# A nanobody against the helices of EspC

The target was the excreted virulence factor EspC (type VII ESX diderm) from Streptomyces, or possibly one domain of it: MSDIEALLTELSGLRAARPTGPDGVEALLARARSAAGRWADVLYDVRRSAQGQVGPRADAALEVAFRRAEESYVELEIALADCSRGRPGGH

The starting binder was a nanobody of 116 residues: QLQLVESGGGLVQAGGSLRLSCTASGSTFIMGWFRQGPGKEREFVAVIRVKGGKTYYVDSVKGRFTISRDNAKNTLYLQMNSLKSEDTAVYYCAARAADDIDTAYWGKGTRVTVSS

The site was largely helical, with the target's acidic Asp41, Asp45, Glu70 and Glu77 lying among Tyr44, Tyr73, Val74 and Ile78. All structures were predicted, and every verdict on binding was computed from them rather than measured.

Each variant carried one mutation in the template, the best binder up to that point. Residues are numbered sequentially along each chain, without an antibody numbering scheme.

## The salt bridges

The first variant had proline in place of Lys51, which had rested against target Asp41 and Tyr44 and formed salt bridges with Asp41 and Asp45. Under this mutation, predicted binding was far worse. No reliable complex emerged. Proline removed the charge and restricted the backbone, either of which could have been responsible.

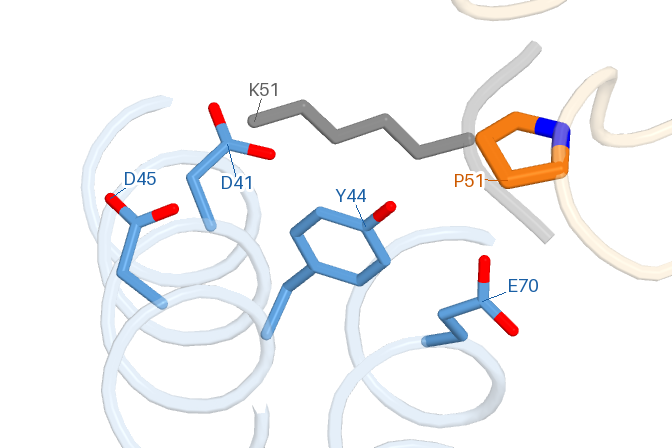
Proline (orange) in place of binder Lys51 (gray), with target Asp41, Tyr44, Asp45 and Glu70 in blue. Only one of the repeated predictions is pictured each time, with dashes for its possible hydrogen bonds; some don't hold up in repeat predictions, and the text doesn't count them.

Glutamine was put in place of Arg96, which had paired with target Glu77, hydrogen-bonded to the backbone of His91 and lain against the like-charged Arg33. This variant was predicted to bind far worse. Its position on the target was uncertain, but a shorter, neutral side chain could not have kept the salt bridge.

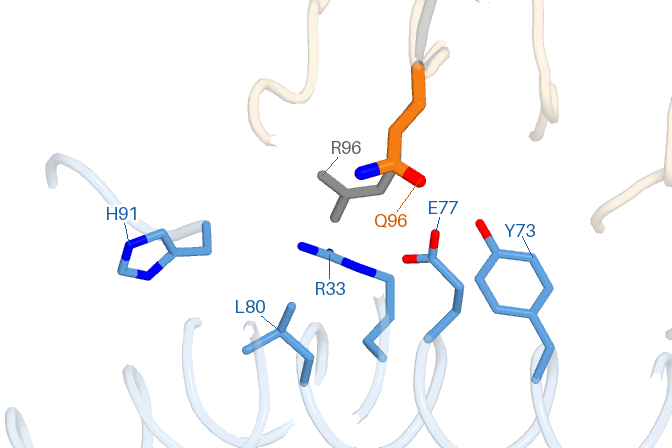
Glutamine in place of Arg96, laid onto the template's pose near target Arg33, Glu77 and His91.

Lysine was tried in place of Arg49, which had bridged target Asp41 and Glu70 while lying against Tyr73. Relative to the template, the mutation was likely detrimental to binding, and the binder could not be placed with confidence. Since the charge was preserved, arginine's reach or its flat, hydrogen-bonding guanidinium group probably mattered.

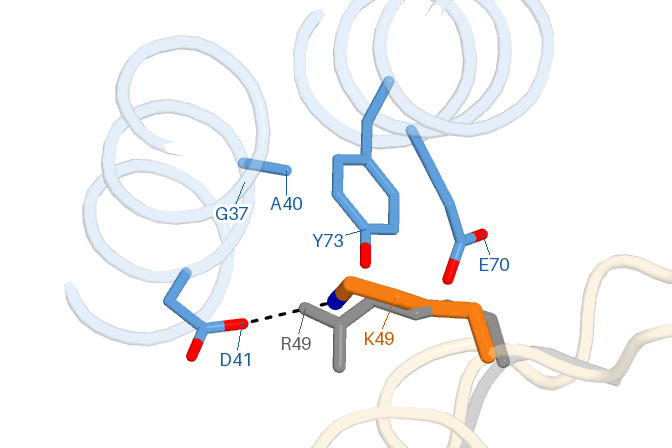
Lysine in place of Arg49, near target Asp41, Glu70 and Tyr73.

Another change put tryptophan in place of Lys51, the partner of target Asp41 and Asp45. The computed outcome for binding was a steep decline, with no dependable model of the complex. A bulky, neutral ring presumably suited this acidic patch poorly.

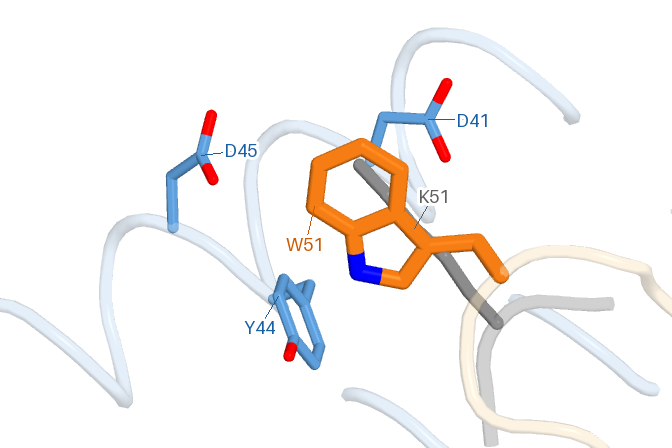
Tryptophan in place of Lys51, near target Asp41, Tyr44 and Asp45.

## The surface around target Glu70

Tyrosine was introduced in place of Lys54, which had only grazed target Glu71. The predicted effect on binding was positive, and this variant became the template. The ring lay against target Glu70, Glu71 and Val74, while binder Tyr56 gained contact with target Ile78. The benefit may have come from added packing, removal of the positive charge, or both.

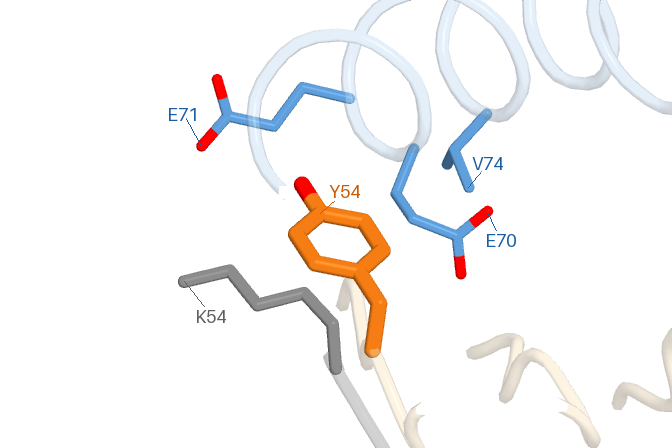
Tyrosine in place of Lys54, near target Glu70, Glu71 and Val74.

Arginine in place of Tyr54 then removed the ring from target Glu70, Glu71 and Val74. With this mutation, modelled binding was worse. The arginine formed a salt bridge with target Glu63 but also pressed against Arg67, where repulsion may have outweighed the new pairing.

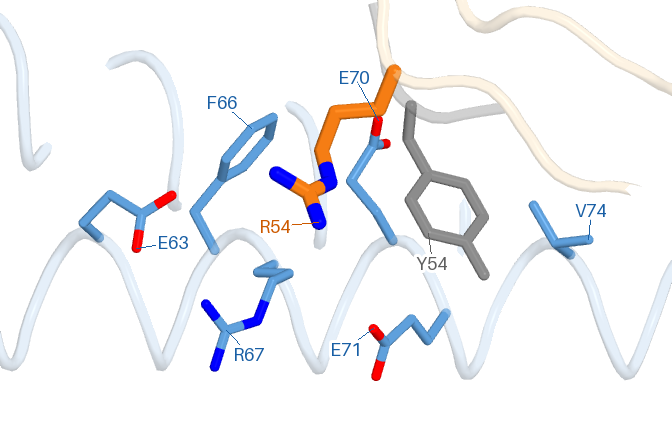
Arginine in place of Tyr54, near target Glu63, Arg67 and Glu70.

Asparagine was tried in place of Arg49, the link between target Asp41 and Glu70. The variant was expected to bind far worse and had no well-defined placement. Short and uncharged, asparagine was probably unable to span the two carboxylates.

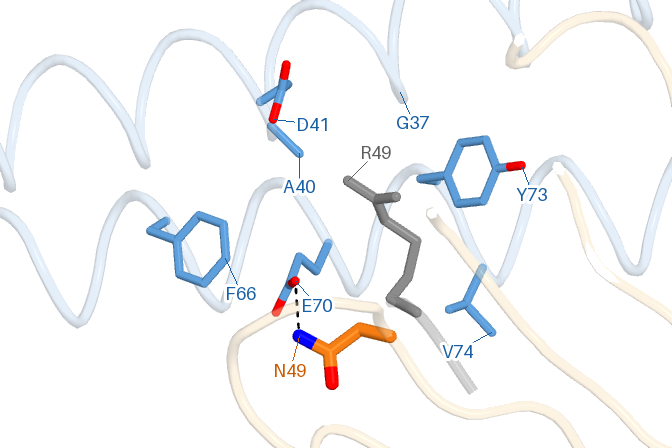
Asparagine in place of Arg49, near target Asp41, Glu70 and Tyr73.

Leucine went in place of Tyr54, which had covered target Glu70, Glu71 and Val74. The mutation was likely neutral for binding, as computed against the template, and tyrosine was retained. Leucine touched target Arg67 and Glu70, and the backbone of binder Ile101 gained a hydrogen bond to target Arg33. An aromatic ring therefore seemed unnecessary at position 54.

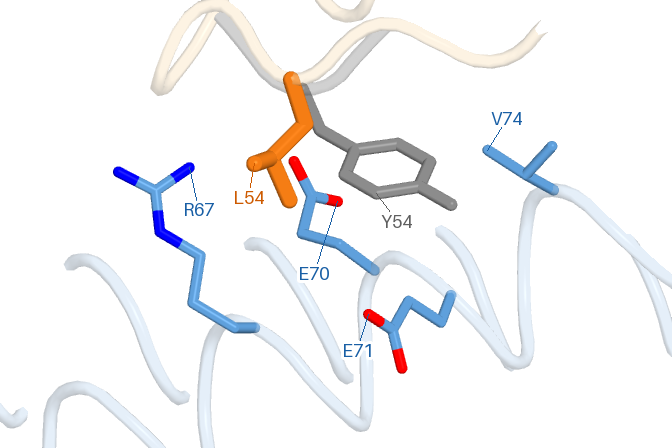
Leucine in place of Tyr54, near target Arg67, Glu70, Glu71 and Val74.

## Target Tyr73 and the surrounding acids

The next change was phenylalanine in place of Ile30, which in this template touched target Tyr73 and Glu77. The outcome was a decline in predicted binding. Phenylalanine met the same residues, so the contacts did not explain the loss.

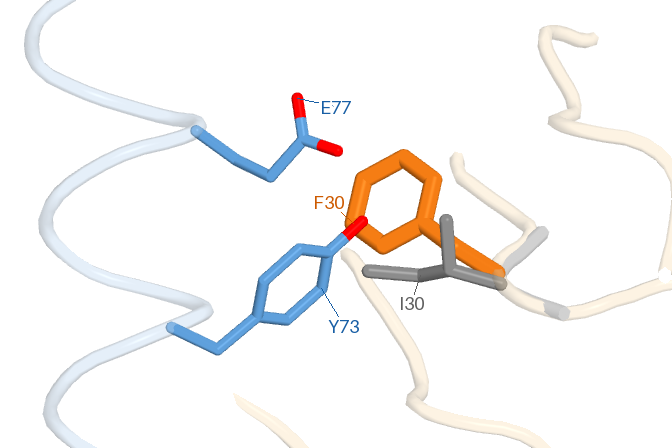
Phenylalanine in place of Ile30, near target Tyr73 and Glu77.

Tyrosine was put in place of Arg96, which had engaged target Arg33, Glu77 and His91. The computed effect on binding was strongly negative, and the complex could not be modelled reliably. As with glutamine, loss of the salt bridge to Glu77 was a plausible cause.

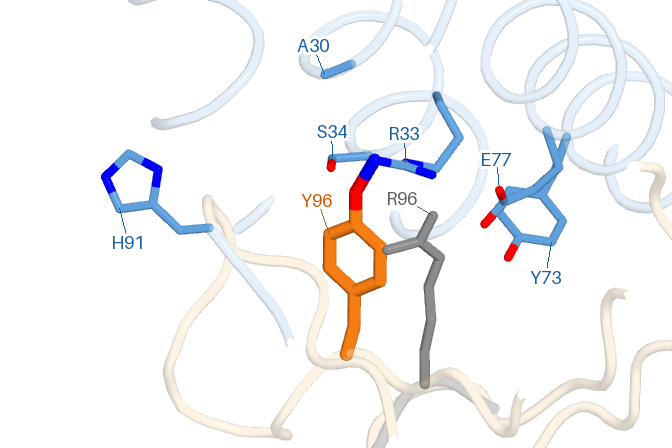
Tyrosine in place of Arg96, near target Arg33, Glu77 and His91.

Tyrosine was also tried in place of Lys51, which had lain along target Tyr44 and paired with Asp41 and Asp45. Under this mutation, predicted binding was worse. The ring kept the packing against Asp41 and Tyr44 but lost the salt bridges. This suggested that charge mattered, while the surviving contacts may have made the loss milder than with proline or tryptophan.

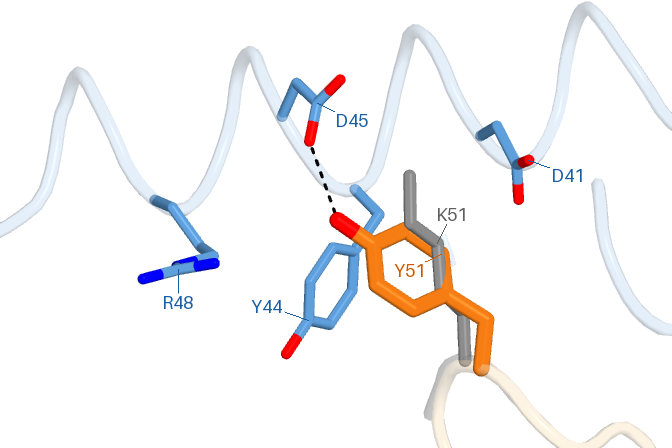
Tyrosine in place of Lys51, near target Asp41, Tyr44 and Asp45.

Tyrosine in place of Phe29 added a hydroxyl to a ring that had rested on target Gly37, Asp41 and Tyr73. The variant was predicted to bind better and became the template. Tyr29 stayed against Asp41 and Tyr73 and formed hydrogen bonds to Asp41 and the Gly37 backbone, the likely source of the gain.

Other contacts shifted too. Binder Arg42 gained a hydrogen bond to the backbone of target Ala81, as did the backbone of binder Ile101 to target Arg33, while binder Glu41 approached the like-charged target Asp82. The binder lost the salt bridge from Lys51 to target Asp41, along with the packing of Tyr54 and Ile101 against target Val74 and Ser34, respectively.

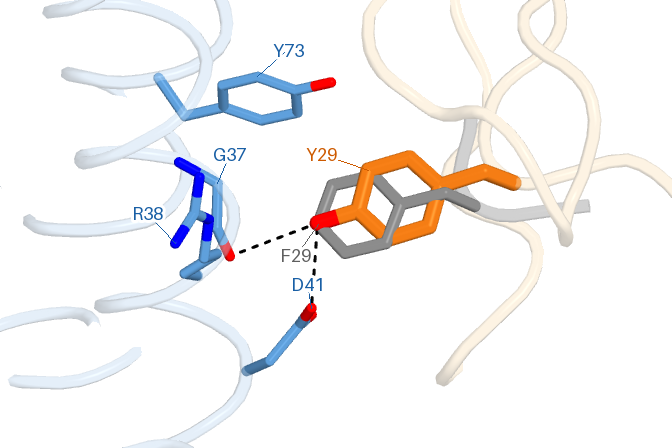
Tyrosine in place of Phe29, near target Gly37, Arg38, Asp41 and Tyr73.

## The flanks at target Phe66 and Ser34

Glutamine was introduced in place of Tyr54, which now leaned on target Phe66. Relative to the template, the mutation was predicted to be neutral for binding, and tyrosine stayed. Glutamine also touched Phe66. Alongside leucine, it suggested that this position accepted varied side chains if they carried no positive charge.

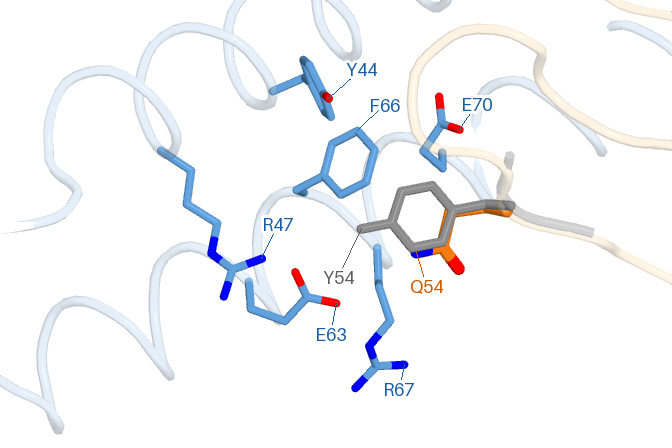
Glutamine in place of Tyr54, near target Phe66, Arg67 and Glu70.

A further change put asparagine in place of Asp102, which had formed a salt bridge with target Arg33 and a hydrogen bond with Ser34. The modelled outcome for binding was an improvement, and the mutation was carried forward. Asparagine kept the hydrogen bond without the salt bridge. Binder Lys51 gained a salt bridge to target Asp3, and binder Ile101 settled against target Ser34 and Arg38. Removing a negative charge near target Glu10 may also have helped.

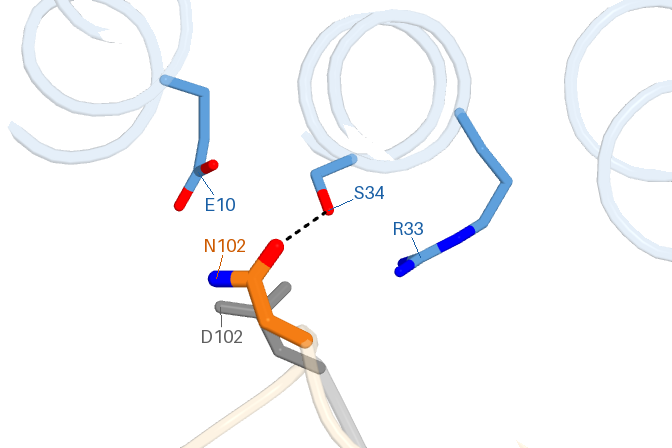
Asparagine in place of Asp102, near target Glu10, Arg33 and Ser34.

Serine went in place of Gly52, which had made only glancing contact with target Tyr44. The effect on predicted binding was positive, and serine joined the template. It fitted against target Tyr44 and Phe66 and hydrogen-bonded to Glu70, apparently using space that glycine had left empty. Binder Tyr29 added a hydrogen bond to the backbone of target Arg38, and binder Tyr54 returned to target Val74, although binder Ile101 lost its backbone bond to target Arg33.

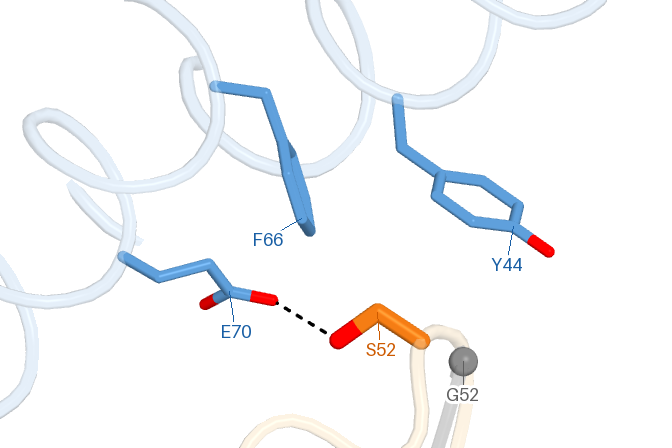
Serine in place of Gly52, near target Tyr44, Phe66 and Glu70.

## The helix face at target Gly37

Tryptophan was put in place of Arg49, which now hydrogen-bonded to the backbone of target Gly37 besides engaging Asp41, Glu70 and Tyr73. With this mutation, computed binding was far worse, and no trustworthy arrangement of the two proteins emerged. The indole could not supply the salt bridges and may have been too bulky.

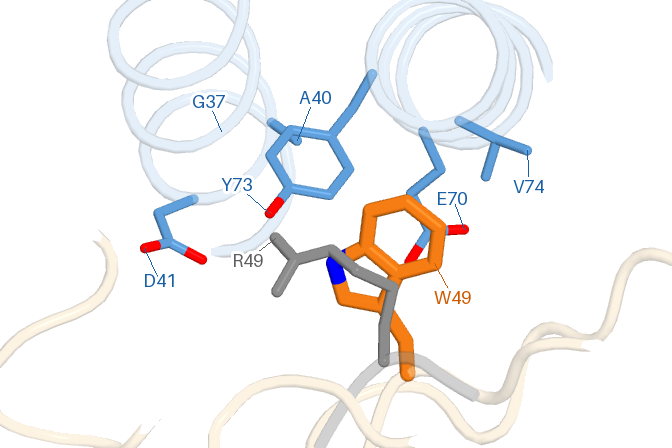
Tryptophan in place of Arg49, near target Gly37, Asp41, Glu70 and Tyr73.

Tryptophan was tried in place of Tyr29, which had rested on target Tyr73 and hydrogen-bonded to Asp41 and the backbones of Gly37 and Arg38. This variant was expected to bind worse. The larger ring touched all these residues and made a hydrogen bond to Tyr73, but lost those of the hydroxyl. Binder Asn102 also lost a hydrogen bond to target Glu10. As with phenylalanine, packing seemed unable to make up for the missing hydroxyl.

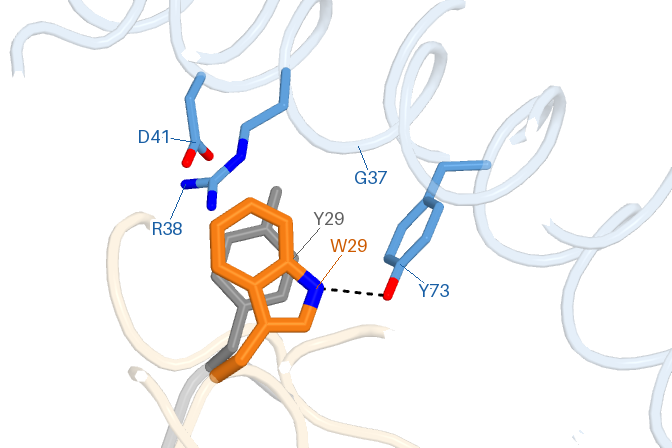
Tryptophan in place of Tyr29, near target Gly37, Arg38, Asp41 and Tyr73.

## The whole interface

The best design combined tyrosine in place of both Phe29 and Lys54, serine in place of Gly52 and asparagine in place of Asp102. It ranked far above the starting nanobody in predicted binding.

Its sequence was: QLQLVESGGGLVQAGGSLRLSCTASGSTYIMGWFRQGPGKEREFVAVIRVKSGYTYYVDSVKGRFTISRDNAKNTLYLQMNSLKSEDTAVYYCAARAADDINTAYWGKGTRVTVSS

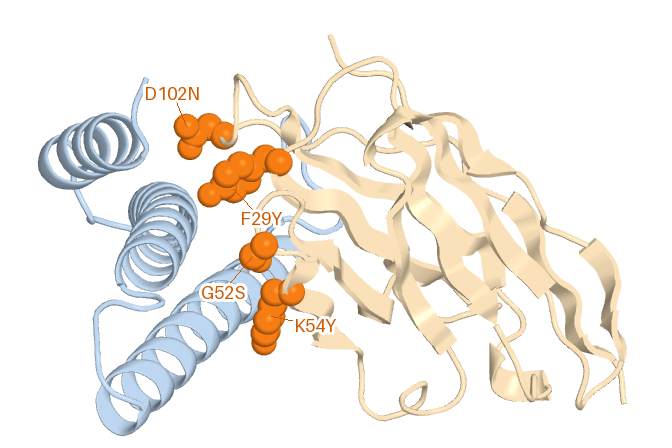
The final complex, with the target pale blue, the binder pale orange and the side chains that differ from the start as orange spheres.

The predictions favored a binder that met the target's acids with Arg49, Lys51 and Arg96. Every replacement tried at these positions did worse, even lysine at 49. Around them, the preferred side chains were neutral and able to form hydrogen bonds: tyrosine at 29 for target Asp41 and the neighboring backbone, a small serine at 52 for target Glu70, and asparagine at 102 for target Glu10 and Ser34. Binder Phe34, Phe44, Val47 and Tyr56 covered target Val74, Ile78 and Ala81, although their importance went untested.

Binder position 54 accepted tyrosine, leucine or glutamine. The predictions favored avoiding a positive charge there despite the acidic surroundings, and likewise avoiding phenylalanine at 30, tryptophan at 29, and any loss of charge at 49, 51 or 96.